Antibody variants against an RNA recognition motif

The target is an RNA recognition motif (RRM) domain: MVKIFVGGLRPDVSELDLVMYISLYAQVNTIKVVRDKVTKRCKGYAFLEMASQAEAEKAVSMLNGETFSGQVLNIKISEEPAPAPKPYVKASKPYENRRPRS

The starting antibody Fv is: VH: QVQLVQSGAEVKKPGASVKVSCKASGYISRVLVINWVRQATGQGLEWMGWIFIRINLKGYAQKFQGRVTMTRNTSISTAYMELSSLRSEDTAVYYCARAEYLGGTLALAYWGQGTTVTVSS VL: QSVLTQPPSVSAAPGQKVTISCSGSSSNIGRSGVSWYQQLPGTAPKLLIYDNNKRPSGIPDRFSGSKSGTSATLGITGLQTGDEADYYCGTYDPSTDIVAVFGGGTKLTVL

Folding the sequences together gives this model.
């Protein structure tokens, strides 16, 4: 999962419309539209979790600077955690894979 | 291609709840979003809300806030709509419909067969 | 009351044409594409027109749509008795809690 920032949103933005639009180009997993707690109007931006780094990069390359509902989108990838080390597969000793004994 | 199959007719008493299911089959696109729309006899279409099948995102029409709960089971591509505190005015055919982004706009491209819910004393 | 306004009924003879109007506002039809749905008696609605004037596969070209400002029109030519149905316009309105909005429906009678 890779997080992106999506700015340039109208106060009346719809989560449905935004997710459906971005999904034309990249796989979205979650969305959080940042809203005023009282008025429920969007503060101008949202955070999305994309399925992968590749999907996040596709969203940025295809959609950053494009117009959505009459406003220009500003899309950036959030900083990712450091990648996990490549898997090192070593045959485990059987006793280290123990289950509780009855 | 895409089919939406809904659960069977229900008869309920005032104050009860009803839960209608909508199973999507056929080609599954990058997103699968189900809208719920009801229609009382001789009346127009009334939108109730939407839910995504594969992501945790949904929205309800304000009229139904507090009485409607939409849920999903992603592994069987099924959406559910539950309406509580039923009244006689809730007697209607309940449809599920899949929205598609067509030509740069959303449209309800595929509809289930409808589920008749009758609320009577 | 419907967010979108349609005439409650229209009628014409087989072979003739009719139009069905749909009036909205700048927040819905003025911003978003219009769809039209056909509901034959006893059946679910079916998508007839999307994005103002486009037809899904399988919809004959005697069904047409147009949009001007905050209004939309469905046109049906070469009327057949099988066209007798209710017709709904619809659009999405991102400025409200309602994501999908519909007209009140128009009953078409083919005499």
């Amino acid at each position: 999962m890779v997080k992106i920032f999506v700015g340039g949103l109208r106060p009346d933005v719809s989560e449905l419309d935004l997710v459906m639009y971005i999904s034309l180009y990249a796989q979205v997993n979650t969305i959080k539209v940042v809203r005023d707690k009282v008025t429920k109007r969007c503060k101008g931006y949202a955070f999305l979790e994309m399925a992968s780094q590749a999907e996040a990069e596709k969203a940025v390359s295809m959609l950053n600077g494009e117009t959505f509902s009459g406003q220009v989108l500003n899309i950036k990838i959030s900083e990712e955690p450091a990648p996990a080390p490549k898997p090192y597969v070593k045959a485990s000793k059987p006793y280290e894979n123990r289950r509780p004994r009855s | 291609q895409v089919q939406l199959v809904q659960s069977g007719a229900e008869v309920k008493k005032p104050g009860a709840s009803v839960k209608v299911s909508c199973k999507a089959s056929g080609y599954i696109s990058r997103v699968l979003v189900i809208n719920w729309v009801r229609q009382a006899t001789g009346q127009g279409l009334e939108w109730m809300g939407w839910i995504f099948i594969r992501i945790n995102l949904k929205g309800y029409a304000q009229k139904f806030q507090g009485r409607v709960t939409m849920t999903r089971n992603t592994s069987i591509s099924t959406a559910y709509m539950e309406l509580s505190s039923l009244r006689s005015e809730d007697t209607a055919v309940y449809y599920c419909a899949r929205a598609e982004y067509l030509g740069g706009t959303l449209a309800l491209a595929y509809w289930g067969q409808g589920t008749t819910v009758t609320v009577s004393s | 009351q419907s967010v979108l306004t349609q005439p409650p009924s229209v009628s014409a003879a087989p072979g003739q044409k009719v139009t069905i109007s749909c009036s909205g506002s700048s927040s819905n039809i003025g911003r978003s594409g219009v769809s039209w749905y056909q509901q034959l008696p006893g059946t679910a609605p079916k998508l007839l027109i999307y994005d103002n004037n486009k037809r899904p596969s399988g919809i004959p070209d005697r069904f047409s749509g147009s949009k001007s400002g905050t209004s939309a029109t469905l046109g049906i030519t070469g009327l057949q008795t099988g066209d007798e149905a209710d017709y709904y316009c619809g659009t999405y309105d991102p400025s409200t809690d309602i994501v999908a909005v519909f007209g009140g429906g128009t009953k078409l009678t083919v005499l």

The site centers on a target helix presenting Leu16, Val19 and Met20, a hydrophobic patch bordered by acidic Asp12, Glu15 and Asp17. The heavy chain covers the patch, while the light chain reaches target Asp12 and Leu16. Numbering is sequential along each chain.

All structures are computed, and every effect on binding is a judgment drawn from a predicted interface rather than a measurement. Each variant is built on and compared with the reference, the best design so far.

1. Heavy Val31Leu enlarges a CDR-H1 residue that rests against target Met20 and Ser23. The mutation is expected to hurt and is dropped. The variant cannot be placed reliably on the target, so crowding by the longer side chain is only a guess.

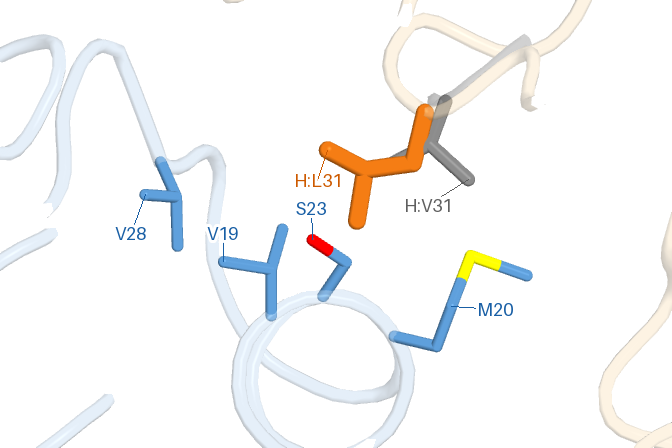
Heavy Val31Leu overlaid on the reference pose near target Met20 and Ser23, with the old side chain gray, the new one orange and target residues blue. The close-ups each come from a single predicted structure, whose polar contacts are dashed; the discussion ignores those that don't recur across predictions.

2. Heavy Arg30Lys replaces an arginine that hydrogen-bonds to the backbone of target Ser23. The predicted effect is neutral, and the reference stands. Lysine forms a salt bridge with target Glu55 but sits near the like charge of target Lys58, and light Tyr92 leaves target Leu16. These changes may cancel.

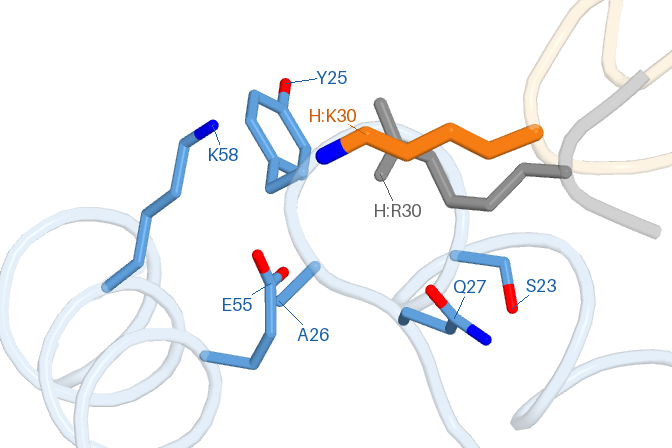
Heavy Arg30Lys with target Ser23, Glu55 and Lys58.

3. Light Ser95Tyr puts a ring at a CDR-L3 position that only grazes target Asp12. Predicted binding is essentially unchanged, so serine stays. Tyrosine merely brushes target Asp12 and Lys90, suggesting a peripheral position. The pose moves, and light Arg31 loses its salt bridge to target Asp12.

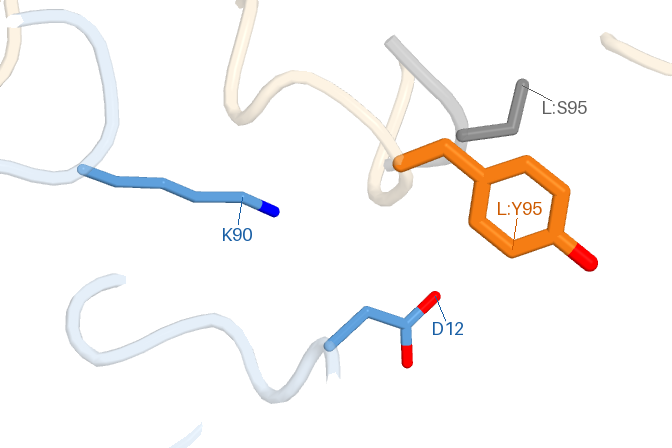
Light Ser95Tyr near target Asp12 and Lys90, with the reference overlaid on the new pose.

4. Heavy Trp50Phe shrinks the CDR-H2 aromatic lying against target Leu16. This is computed to be favorable, and the variant becomes the reference. Phenylalanine keeps the same contact in an adjusted pose. The smaller ring may let the antibody settle better around the leucine.

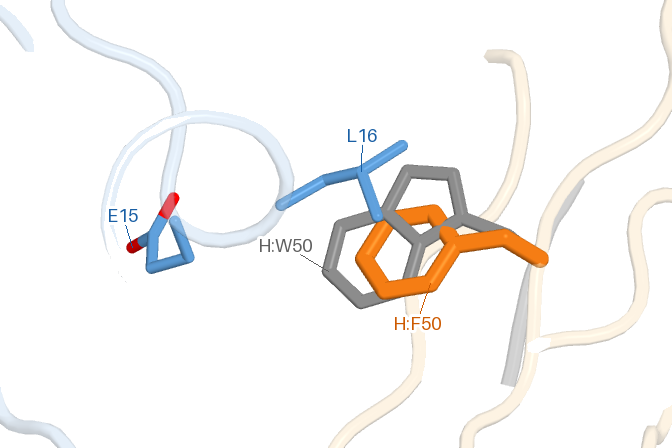
Heavy Trp50Phe beside target Glu15 and Leu16.

5. Light Tyr92Arg adds a positive charge where the tyrosine now skims target Asp17. It is expected neither to help nor to hurt and is not kept. Arginine makes a salt bridge with that aspartate, but the pose changes: heavy Ile55 trades target Asn29 for Val19 and Val28, and heavy Tyr101 loses target Tyr21 and Leu24. Lost packing plausibly offsets the new charge pair.

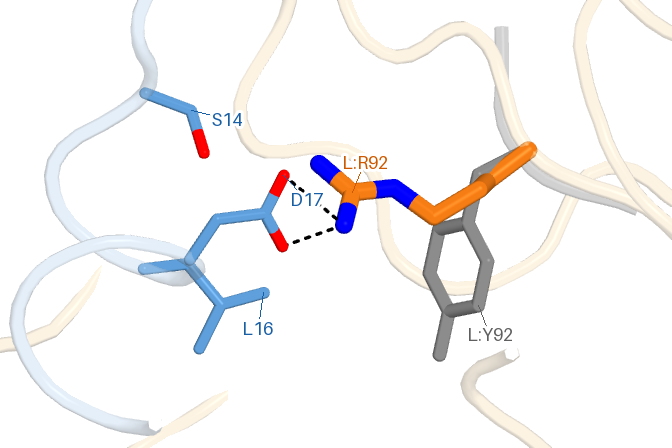
Light Tyr92Arg near target Ser14, Leu16 and Asp17, with the reference overlaid on the new pose.

6. Heavy Phe50Tyr adds a hydroxyl to the ring touching target Leu16. The mutation is predicted to improve binding and is carried forward. Tyrosine meets the same leucine as the pose shifts again, so the contacts do not explain the gain. A polar tip may suit a ring that is only partly buried.

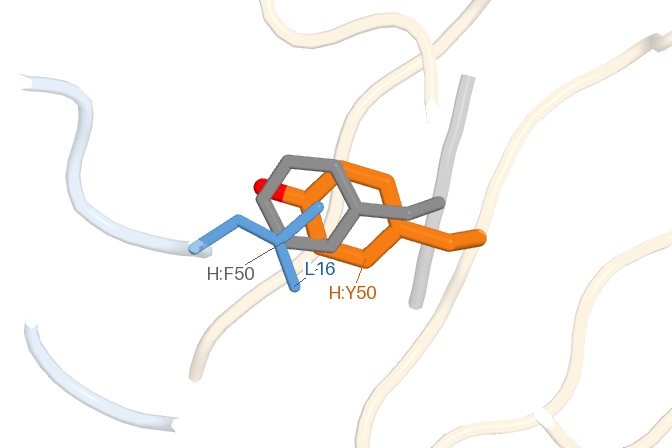
Heavy Phe50Tyr against target Leu16.

7. Heavy Leu106Ile moves the branch point of a CDR-H3 side chain that sits on target Leu16 and Met20. The predicted effect is positive, giving a new reference. Isoleucine holds both contacts and adds target Asp17, while heavy Ala99 takes over from heavy Val31 against target Met20. Since size and hydrophobicity hardly change, a better match of shape is the likely reason.

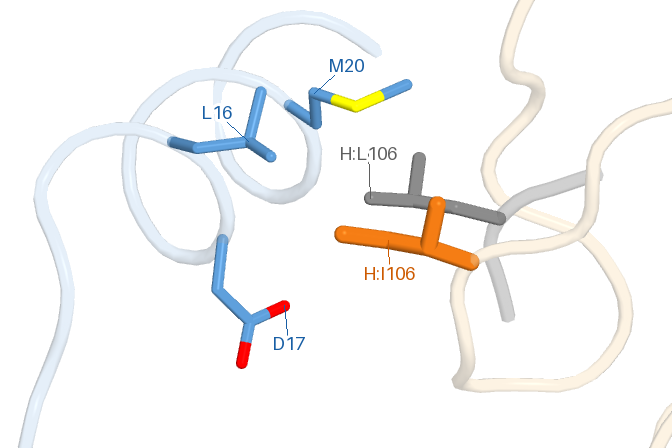
Heavy Leu106Ile with target Leu16, Asp17 and Met20.

8. Heavy Leu57Asn puts an amide in place of a CDR-H2 leucine that contacts target Glu15 and Val19. It is computed to be strongly unfavorable, and leucine stays. Asparagine leaves both partners for target Ile31, and new contacts elsewhere in the shifted pose do not compensate. Target Val19 probably needs nonpolar cover from this position.

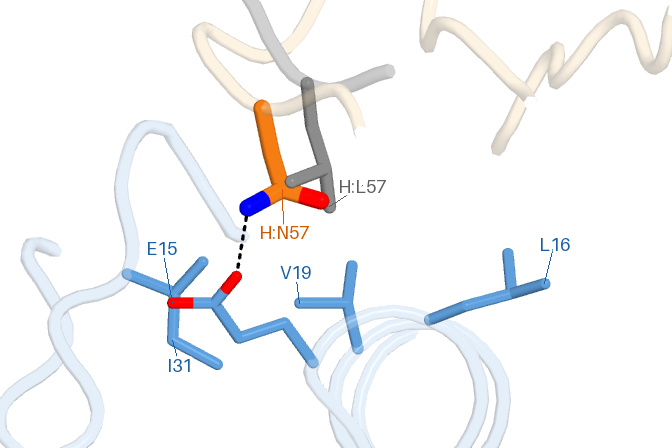
Heavy Leu57Asn among target Glu15, Leu16, Val19 and Ile31.

9. Heavy Val31Ala trims a side chain that now leans on target Ser23. The computed effect is negligible, leaving the reference as it is. The pose shifts, and alanine makes only glancing contact with target Met20 and Ser23. Taken with the leucine variant, this suggests that the position tolerates losing bulk better than gaining it.

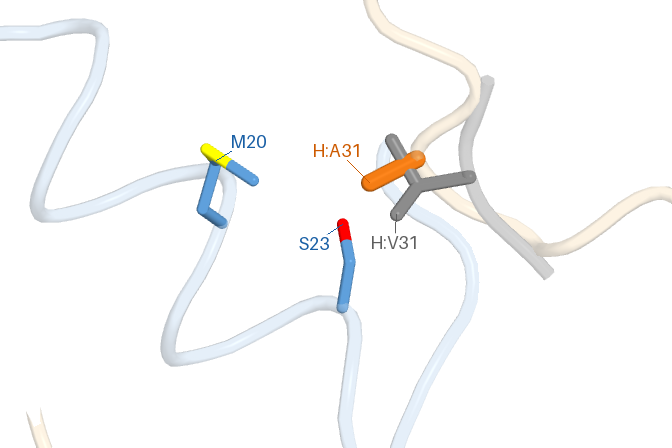
Heavy Val31Ala near target Met20 and Ser23, with the reference overlaid on the new pose.

10. Heavy Ile55Thr makes a CDR-H2 residue smaller and more polar where it meets Asn29 on a target strand. This is predicted to impair binding severely and is discarded. Threonine scarcely reaches target Val28, and the antibody repositions. Both side chains are beta-branched, so the loss of hydrophobic bulk is the more likely cause.

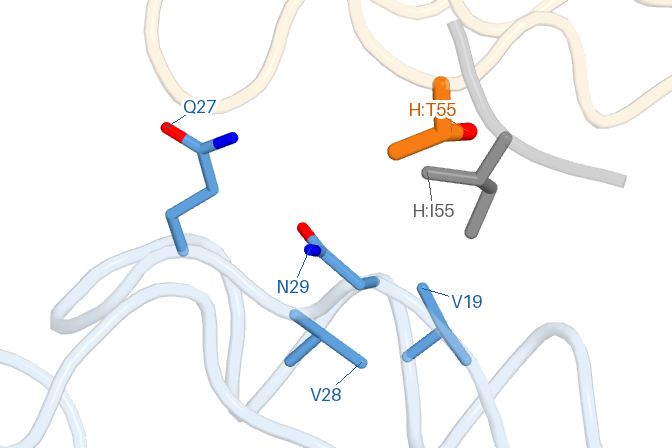
Heavy Ile55Thr with target Val19, Val28 and Asn29.

11. Heavy Val31Ser/Phe52Val comes with light Pro94Asn. The original valine touches target Ser23, the phenylalanine covers target Leu16 and Val19, and the proline grazes target Asp12. Together they leave predicted binding about level, and none is kept. All three new residues make only marginal contact, but in the altered pose heavy Arg30, Ile55 and Leu57 pick up target Gln27, Val28 and Leu16, respectively. That may make up for the missing ring.

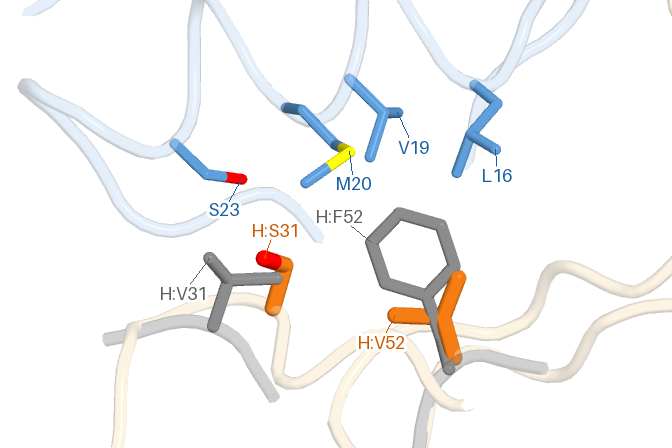
Heavy Val31Ser/Phe52Val with target Leu16, Val19, Met20 and Ser23.

12. Heavy Leu57Tyr/Ala99Ile is combined with light Arg31Pro. In the reference, the leucine contacts target Glu15 and Val19, the alanine touches target Met20, and the arginine pairs with target Asp12. The set is expected to hurt badly and is dropped. No dependable pose emerges. Crowding of the helix, loss of the salt bridge or a proline-distorted loop could each contribute, and the variant cannot separate them.

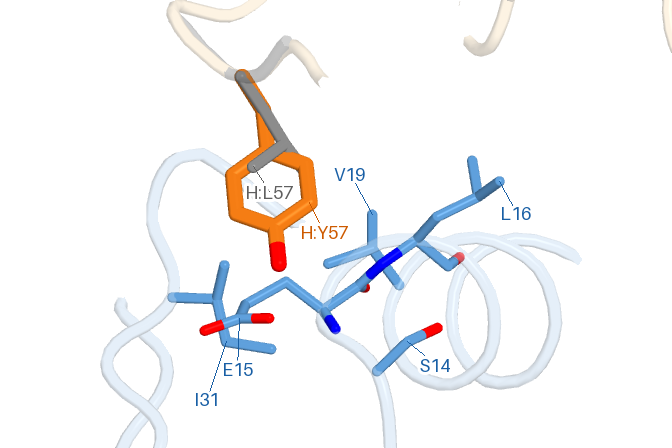
Heavy Leu57Tyr overlaid on the reference pose near target Glu15, Leu16 and Val19.

13. Heavy Phe52Asn replaces the ring over target Leu16 and Val19 with a small amide. The predicted effect is strongly negative, so phenylalanine remains. The pose moves, and asparagine just brushes target Val19. Valine was tolerated here, albeit alongside other mutations, so nonpolar character may matter more than the ring itself.

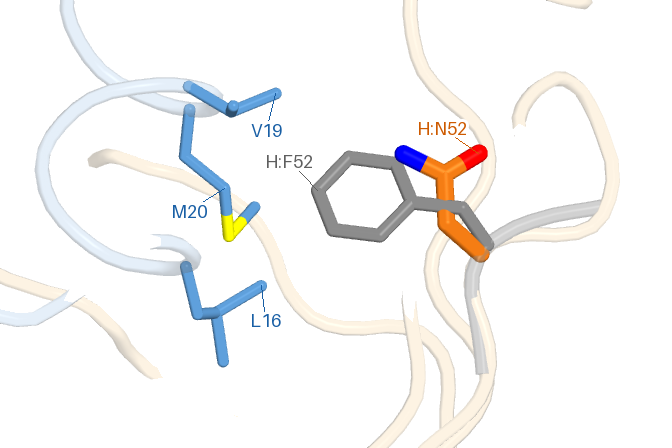
Heavy Phe52Asn facing target Leu16, Val19 and Met20.

14. Heavy Leu57Met/Tyr101Arg is paired with light Tyr92Phe. The leucine lies on target Glu15 and Val19, and the heavy-chain tyrosine on target Met20, Tyr21 and Leu24. The light-chain tyrosine hydrogen-bonds to target Ser14 and touches Asp17. The combination is expected to help and becomes the reference. Methionine adds target Leu16 to the leucine's contacts, arginine forms a salt bridge with target Asp17 while lying against Met20, Tyr21 and Phe68, and phenylalanine contacts target Ser14 and Asp17. Gaining a charge pair while keeping the patch covered may explain the result, though no single mutation can be credited.

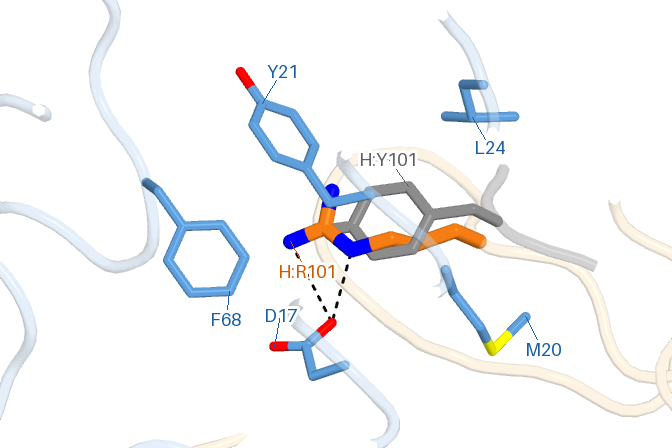
Heavy Tyr101Arg with target Asp17, Met20, Tyr21, Leu24 and Phe68.

15. Heavy Arg30Met/Val31Lys comes with light Pro94Leu. The arginine now lies along target Ser23, Ala26 and Gln27, the valine meets target Met20, Ser23 and Leu24, and the proline skims target Asp12 and Ser14. This variant is computed to be highly unfavorable and is set aside. Methionine retains only target Gln27, and lysine loses target Met20. Leucine reaches target Asp17, but light Phe92 and Asp97 both lose target Ser14 as the pose shifts. The damage could arise in either chain.

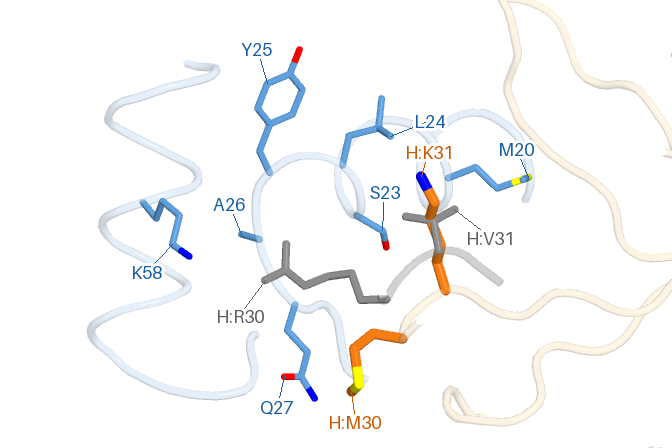
Heavy Arg30Met/Val31Lys near target Met20, Ser23, Leu24 and Gln27.

16. Heavy Tyr50Trp restores the starting residue at a position still touching target Leu16. It is predicted to impair binding, and tyrosine is retained. Tryptophan keeps the contact, but the pose changes: heavy Met57 loses that leucine while heavy Val33 and light Phe92 gain it. As in variant 4, a single ring appears to fit this spot better.

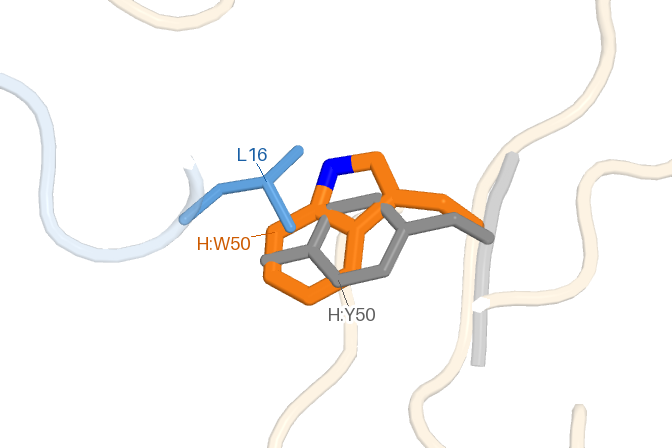
Heavy Tyr50Trp against target Leu16.

17. Heavy Ile106Tyr places an aromatic ring where isoleucine contacts target Leu16, Asp17 and Met20. A large negative effect is predicted, and the reference holds. Tyrosine keeps only target Met20, and in the shifted pose heavy Arg101 loses both that methionine and its salt bridge to target Asp17. The ring is probably too bulky and displaces its CDR-H3 neighbor.

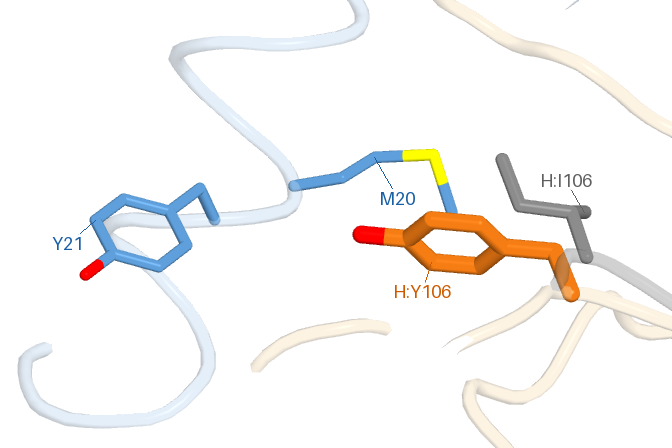
Heavy Ile106Tyr near target Met20 and Tyr21, with the reference overlaid on the new pose.

The best design overall is variant 14, which carries heavy Trp50Tyr/Leu57Met/Tyr101Arg/Leu106Ile and light Tyr92Phe. It is predicted to bind far better than the starting antibody, and its interface is modelled with confidence.

Its sequence is: VH: QVQLVQSGAEVKKPGASVKVSCKASGYISRVLVINWVRQATGQGLEWMGYIFIRINMKGYAQKFQGRVTMTRNTSISTAYMELSSLRSEDTAVYYCARAERLGGTIALAYWGQGTTVTVSS VL: QSVLTQPPSVSAAPGQKVTISCSGSSSNIGRSGVSWYQQLPGTAPKLLIYDNNKRPSGIPDRFSGSKSGTSATLGITGLQTGDEADYYCGTFDPSTDIVAVFGGGTKLTVL

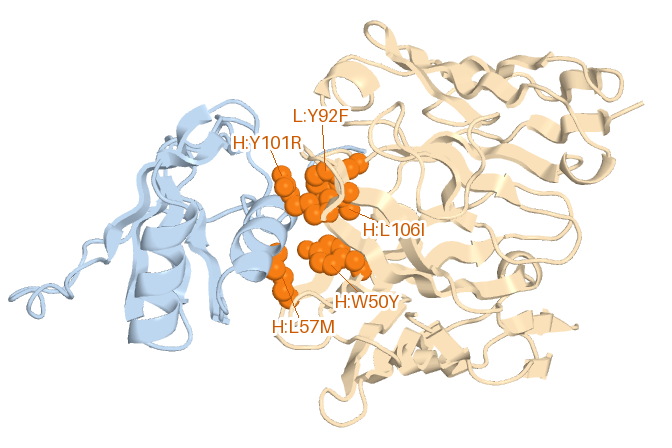
The final complex, with the target pale blue, the antibody pale orange and side chains that differ from the start as orange spheres.

The predictions favor closely fitted, largely nonpolar cover over target Leu16, Val19 and Met20. At heavy 50 they prefer tyrosine, then phenylalanine, then tryptophan, and at heavy 106 isoleucine over leucine. They also favor hydrophobic side chains along CDR-H2: phenylalanine at heavy 52, methionine or leucine at heavy 57, and isoleucine at heavy 55, although the final contacts do not explain that last preference.

Around the patch, the favored design pairs heavy Arg101 with target Asp17 and light Arg31 with target Asp12, while light Phe92 and Asp97 meet target Ser14. A new salt bridge seems to bring no predicted gain when packing is lost with it. The changes to avoid are small polar residues at heavy 52, 55 and 57, a bulky ring at heavy 106, and probably anything larger than valine at heavy 31.